# Mutating a nanobody against ribosomal protein uL22

The target was large ribosomal subunit protein uL22 from Alphaproteobacteria.

Target sequence: MAAKLQDGMALATTKNLKVSMQKLNLVAAMIRGKKVEKAMNELQFSRKRIAQDVLKTLKSAVANAENNHNLDIDELYVNEAYVGKNLVLKRWKARARGRVGRIKKPFSQLTVVVKQSENEDSN

Starting nanobody, numbered sequentially along the chain: QVQLVESGGGSVQAGGSLRLSCAASGSTSNIYYLGWYRQAPGKQRELVAAIWITGVTVYADFVKGRFTISRDNAKNTVYLQMNSLKPEDTAVYYCKATEDPSGWDGRKESYWGQGTQVTVSS

Predicted starting complex, target first:
Amino acid sequence: MAAKLQDGMALATTKNLKVSMQKLNLVAAMIRGKKVEKAMNELQFSRKRIAQDVLKTLKSAVANAENNHNLDIDELYVNEAYVGKNLVLKRWKARARGRVGRIKKPFSQLTVVVKQSENEDSN
Amino acid sequence: QVQLVESGGGSVQAGGSLRLSCAASGSTSNIYYLGWYRQAPGKQRELVAAIWITGVTVYADFVKGRFTISRDNAKNTVYLQMNSLKPEDTAVYYCKATEDPSGWDGRKESYWGQGTQVTVSS
């Protein structure tokens, strides 16, 4: 479950990413704290295969911010980008009776939280 | 300092296509973002598609591949190609432009156009 959202935030989650948590987190770390335009641009031109899936998740979070939370998407930055373990299908191997082998396929999930700059809020 | 003029709206049958244009004039050198928004009567304005100066784009989920945003920097014009139109797409479509993101800490300037009506008949 994603953490509760504060005002000025929106998120998107992509499950069933065929990548290890470690590899996914390297790409997620690239975008933490960056303005969404810069983050999307770096992902678009990344040579890493998974970066396009991260980009898709980030774009979904940005669209949600405007349409579901009334945030100005031109003022957003990546507040959080965190990875979690998704379904892991272990490899089963046939052995002498009683064992079944499964191929382990590491699947991860990514949650991207975007936030509108607090400098635009009334204080 | 920036004026936005939308054009290309009109009435079409469901399944039809329209191409909207948003022409920017004035002091346009610092524009980093242009977006298309729509508002149906009695509803909140919602994002349709956006494009940043680097060419990165975002689309609302309801677009589902039917619309394409593009830009011509030489003409300071952004286009929204709308295909497979549905009656639900009926709305006033607005263009928004935003200057220089370096001031997102409170120095943002944003501009809206007057809007262009799109009507899709069943």

All structures and outcomes described here were predicted by computation, and none was measured in an experiment.

## Val58Gly and Gly103Asp

The first mutant, with glycine in place of Val58 in CDR2 and aspartate in place of Gly103 in CDR3, was predicted to bind far more weakly than the starting nanobody. It could not be placed reliably on the target. Val58 had rested against the target's Met40, Lys59, Val62 and Ala63, whereas Gly103 had made no lasting contact. Losing the valine's hydrophobic packing was a plausible cause, though the aspartate may have contributed.

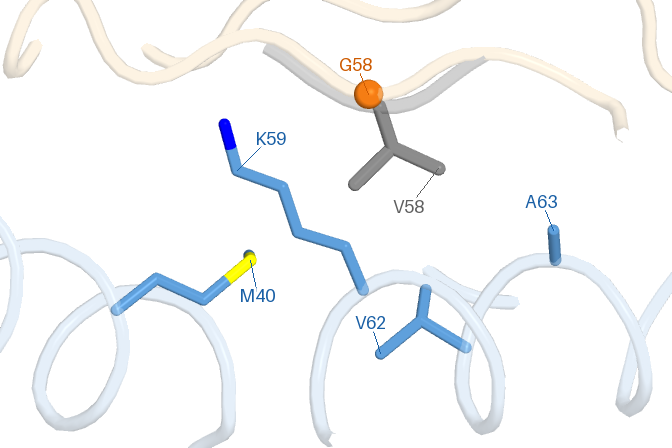
Glycine in place of Val58, overlaid on the earlier pose near target Met40, Lys59, Val62 and Ala63, with the old side chain gray, the new one orange and target residues blue. Only one of the repeated predictions is pictured each time, with dashes for its possible hydrogen bonds; the text goes by what most predictions agree on, which may be fewer bonds.

## Tyr33Trp and Asp105Asn

Tryptophan in place of Tyr33 in CDR1, with asparagine in place of Asp105 in CDR3, left predicted binding about the same. The larger ring met the same target residues, Ile73 and Asp74, and position 105 hardly engaged the target in either form. The starting nanobody remained the best design so far.

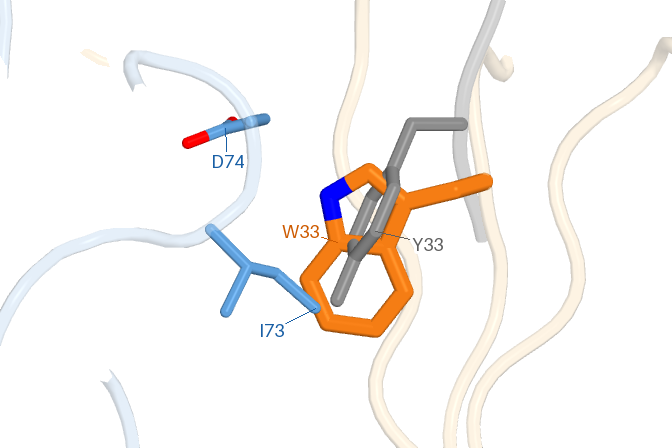
Tryptophan in place of Tyr33, beside target Ile73 and Asp74.

## Tyr32His, Val56Arg and Lys96Gln

Histidine in place of Tyr32, arginine in place of Val56 and glutamine in place of Lys96 were together expected to hurt badly. No dependable pose emerged. Tyr32 had lain against the target's Glu37, Val56 against its Met40 and Asn41, and Lys96 had formed salt bridges with its Asp72 and Asp74. With all three CDRs altered, no single mutation could be blamed.

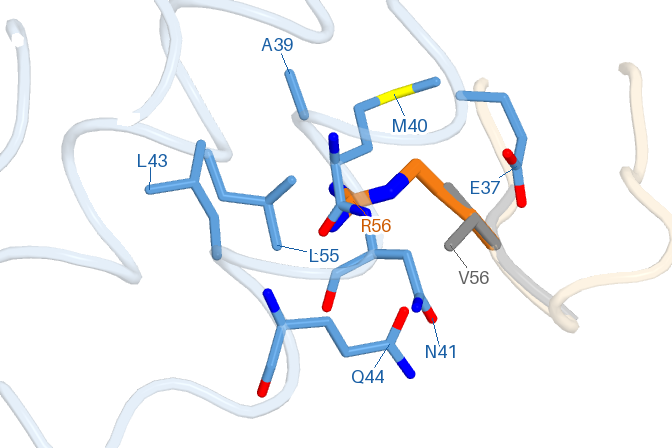
Arginine in place of Val56, overlaid on the earlier pose near target Glu37, Met40, Asn41 and Gln44.

## Tyr33Leu, Thr98Val and Lys108Arg

With leucine in place of Tyr33, valine in place of Thr98 and arginine in place of Lys108, the nanobody was predicted to bind far more tightly. This mutant became the best design so far.

Leu33 kept the packing against the target's Ile73 and Asp74. In CDR3, Val98 still touched Asp74 but lacked threonine's hydrogen bond. Lys108 had paired with the target's acidic loop of Asp72, Asp74 and Glu75. Arg108 kept only the Glu75 salt bridge, hydrogen-bonded to the Asp74 backbone and came near the target's like-charged Lys35. Compact hydrophobic side chains may have fitted this loop better, but the contacts did not clearly explain the gain.

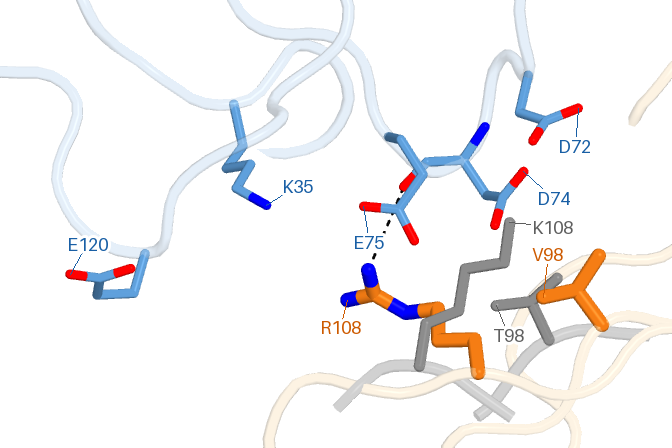
Arginine in place of Lys108 and valine in place of Thr98, with target Lys35, Asp72, Asp74 and Glu75.

## Trp52Phe and Val98Asn

Predicted binding fell sharply with phenylalanine in place of Trp52 in CDR2 and asparagine in place of Val98. The smaller ring still reached the target's Glu37, Met40 and Ile73, and Asn98 traded packing on Asp74 for a hydrogen bond. Nearby, the binder's Thr54 lost its hydrogen bond to Glu37, and Val58 lost touch with Lys59. CDR2 may have sat less snugly, through either mutation.

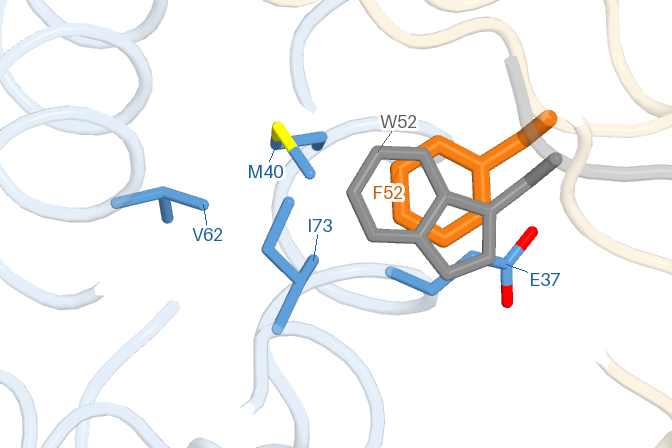
Phenylalanine in place of Trp52, among target Glu37, Met40, Val62 and Ile73.

## Tyr32Asn, Ala50Asp and Tyr59Phe

The next mutant carried asparagine in place of Tyr32, aspartate in place of Ala50 and phenylalanine in place of Tyr59, and was predicted to bind much more weakly. Its position on the target was uncertain. Tyr32 had been leaning on the target's Asp74, while Ala50 and Tyr59 only grazed its Ile73 and Ala63, respectively. Removing the ring at 32 or putting a charge beside hydrophobic Ile73 could each have been costly.

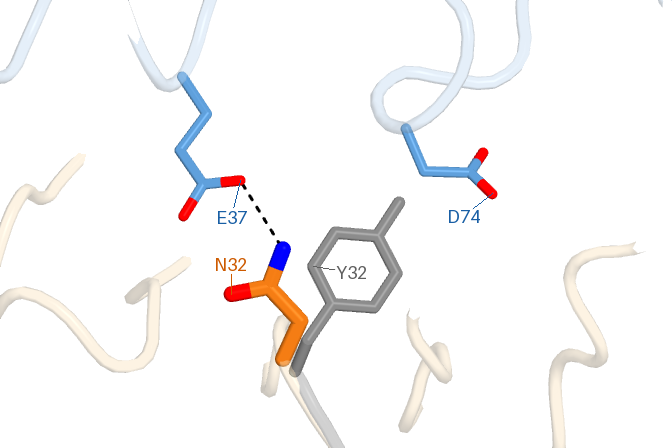
Asparagine in place of Tyr32, near target Glu37 and Asp74.

## Val58Phe and Val98Ile

Phenylalanine in place of Val58, with isoleucine in place of Val98, was expected to hurt severely. No convincing pose was found. Both mutations enlarged side chains already in contact, one with the target's Met40, Lys59, Val62 and Ala63, the other with its Asp74. Either site may have lacked room.

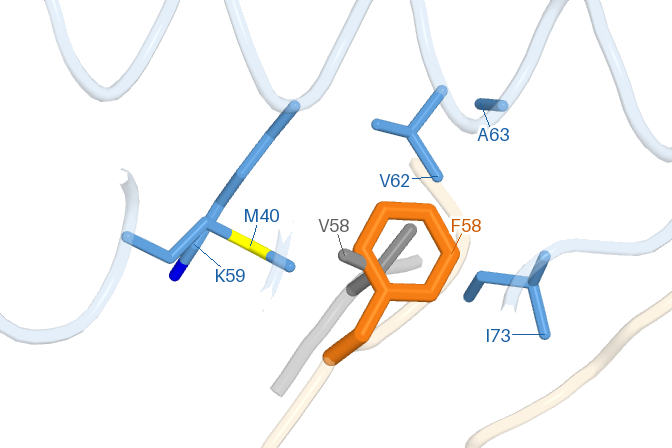
Phenylalanine in place of Val58, near target Met40, Lys59, Val62, Ala63 and Ile73.

## Leu33Glu, Trp52Ala and Tyr59Met

A mutant with glutamate in place of Leu33, alanine in place of Trp52 and methionine in place of Tyr59 was predicted to bind far more weakly. It too lacked a reliable pose. Alanine removed the ring that had spanned the target's Glu37, Met40 and Ile73, while glutamate put negative charge where leucine had touched Asp74. Either seemed a likelier cause than the mutation at peripheral position 59.

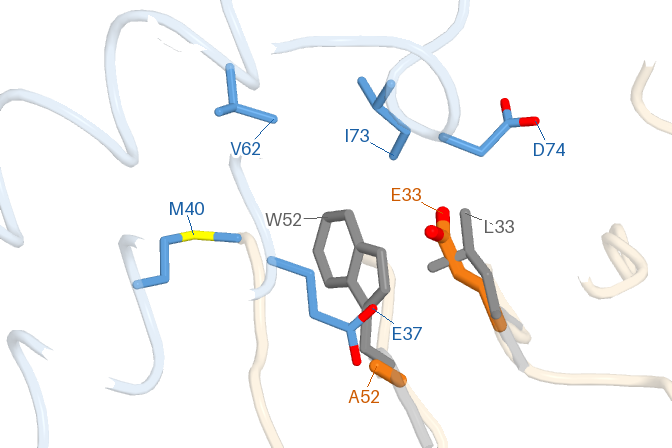
Alanine in place of Trp52 and glutamate in place of Leu33, overlaid on the earlier pose near target Glu37, Met40, Ile73 and Asp74.

## Val98Leu

Leucine in place of Val98, on its own, was expected to hurt greatly. Both side chains lay against the target's Asp74, so the contacts offered no explanation. Hydrophobicity alone was apparently not enough, and the position may have needed valine's short, branched shape.

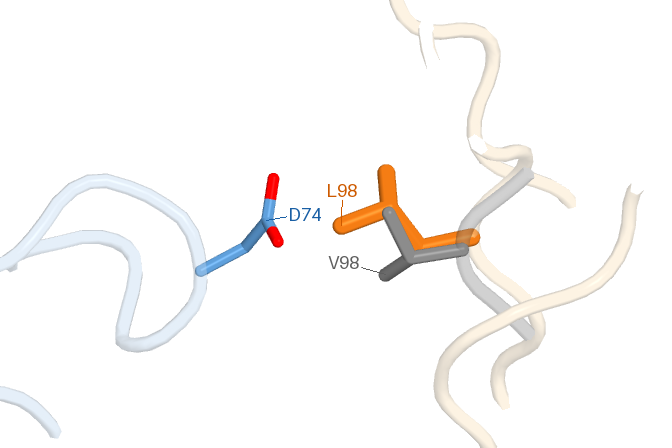
Leucine in place of Val98, beside target Asp74.

## Arg108Lys

Restoring lysine in place of Arg108 made little predicted difference, and arginine was kept. Lysine gave up the backbone hydrogen bond but regained salt bridges to the target's Asp72 and Asp74, alongside Glu75. Either positive side chain seemed to suit this loop, suggesting that the earlier gain came mainly from the binder's Leu33, Val98 or both.

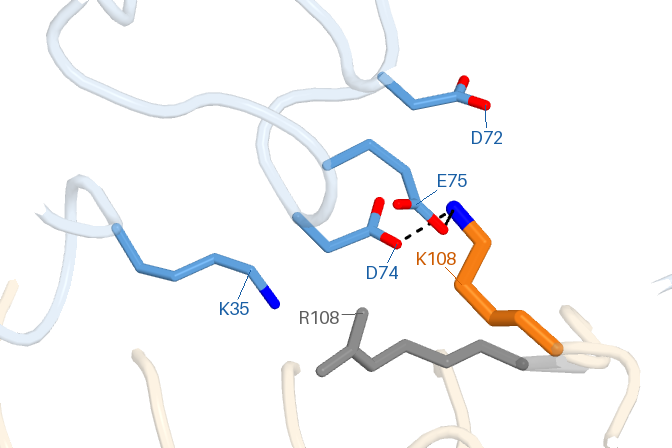
Lysine in place of Arg108, with target Lys35, Asp72, Asp74 and Glu75.

## Thr57Arg

With arginine in place of Thr57 in CDR2, the nanobody was predicted to bind more weakly. The backbone hydrogen bond to the target's Lys59 survived, and no lost contact explained the decline. Threonine may have supported the local backbone shape better, or the added positive charge may have sat poorly near the lysine.

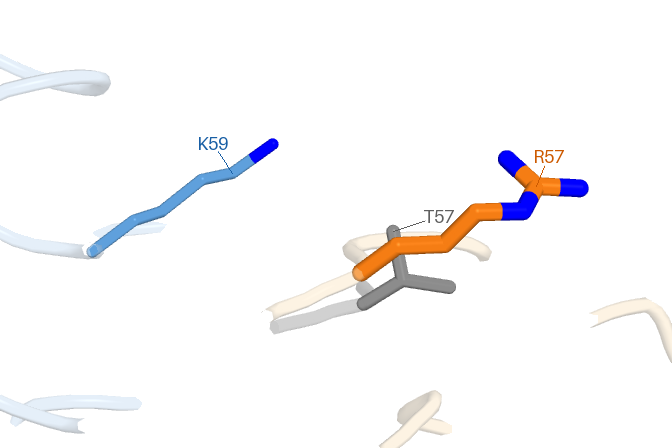
Arginine in place of Thr57, beside target Lys59.

## Thr54Leu and Ser110His

Leucine in place of Thr54 in CDR2 and histidine in place of Ser110 in CDR3 were expected to help, giving a new best design so far. Thr54 had hydrogen-bonded to the target's Glu37. Leu54 did so through its backbone while laying its side chain against Glu37 and Asn41. His110 reached the target's Asp74 with a hydrogen bond, where serine had made no stable contact. Either addition could have supplied the gain.

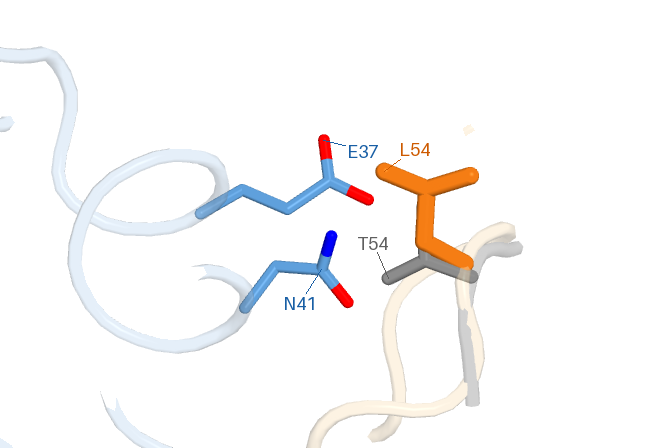
Leucine in place of Thr54, with target Glu37 and Asn41.

## Ile53Arg

Arginine in place of Ile53 in CDR2 was predicted to tighten binding, and was carried forward. Isoleucine had only brushed the target's Glu37, whereas Arg53 formed a backbone hydrogen bond to it. The binder's Arg108 also no longer sat close to the target's Lys35. Arg53 made no salt bridge, so the benefit may have come from better loop placement or a general attraction to this acidic surface.

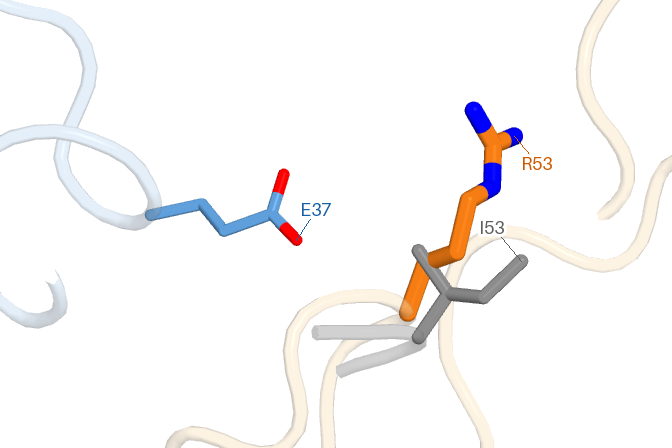
Arginine in place of Ile53, beside target Glu37.

## Leu34Met and Thr57Ala

Methionine in place of Leu34 in CDR1, with alanine in place of Thr57, was expected to hurt. Neither residue at 34 held any contact with the target, and Ala57 kept the backbone bond to Lys59. However, the binder's Val56 lost contact with Glu37, and Val58 with Ala63. This fitted the idea that threonine helped position its neighbors, although the methionine could also have been responsible.

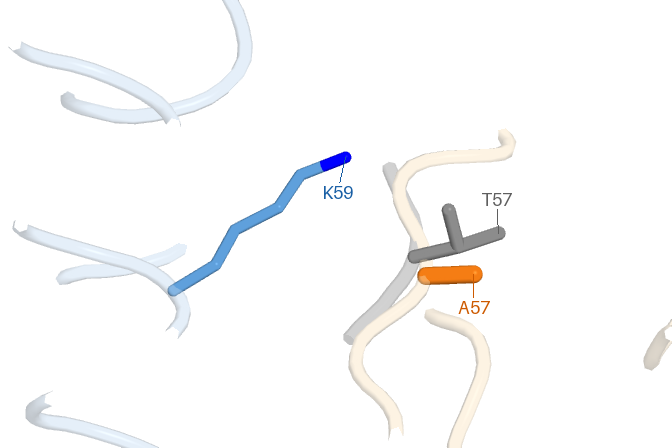
Alanine in place of Thr57, beside target Lys59.

## Tyr32Glu

The mutant with glutamate in place of Tyr32 was predicted to bind more weakly. By this stage, the tyrosine hydrogen-bonded to the target's Glu37 and packed against both Glu37 and Asp74. Glutamate lost these contacts and brought its negative charge close to Glu37. Lost packing and repulsion probably both mattered.

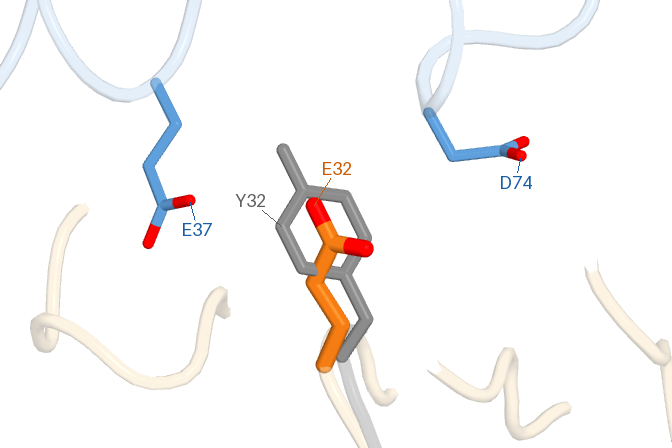
Glutamate in place of Tyr32, near target Glu37 and Asp74.

## Tyr32Arg, Leu54Phe and His110Asn

Arginine in place of Tyr32, phenylalanine in place of Leu54 and asparagine in place of His110 weakened predicted binding considerably. Arg32 gained a salt bridge to the target's Asp74 but gave up tyrosine's hold on Glu37. Phe54 only skimmed Glu37 and Asn41, and Asn110 lost histidine's hydrogen bond to Asp74 and most of its contact with Asp72. The new charge pair apparently could not offset the combined losses.

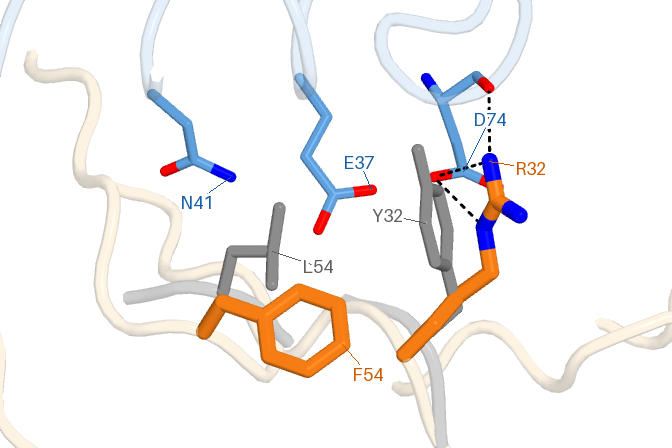
Arginine in place of Tyr32 and phenylalanine in place of Leu54, with target Glu37, Asn41 and Asp74.

## The final design

The best design overall was the mutant that introduced Arg53, which also carried Leu33, Leu54, Val98, Arg108 and His110. It was predicted to bind far more tightly than the starting nanobody, with a confidently modelled interface.

Final sequence: QVQLVESGGGSVQAGGSLRLSCAASGSTSNIYLLGWYRQAPGKQRELVAAIWRLGVTVYADFVKGRFTISRDNAKNTVYLQMNSLKPEDTAVYYCKAVEDPSGWDGRREHYWGQGTQVTVSS

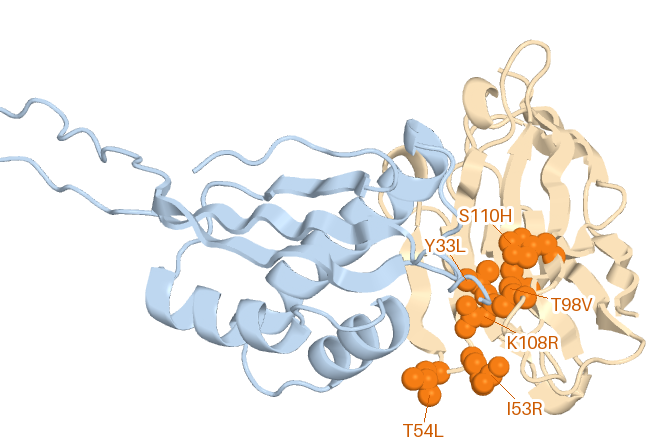
The whole final complex, with the target pale blue, the binder pale orange and side chains that differ from the start as orange spheres.

## What this target wants from a binder

On the target's helices, the predictions favored close packing by the binder's CDR2. Trp52 spanned Glu37, Met40, Val62 and Ile73, flanked by aliphatic Leu54, Val56 and Val58, while Thr57 hydrogen-bonded to Lys59. The target's Glu37 took hydrogen bonds from Tyr32 and the backbones of Arg53 and Leu54. The binder's framework residues Tyr37 and Leu47, never varied, covered the target's Glu66 and Asn67.

At the target's loop from Asp72 to Glu75, the predictions favored a binder with compact hydrophobic residues at 33 and 98, either arginine or lysine at 108, and possibly histidine at 110.

They argued most directly against leucine at the binder's position 98, glutamate at 32 and arginine at 57. Shrinking Trp52, resizing Val58 and adding other acidic residues near the target's loop also looked unfavorable, though these were tested only in combinations.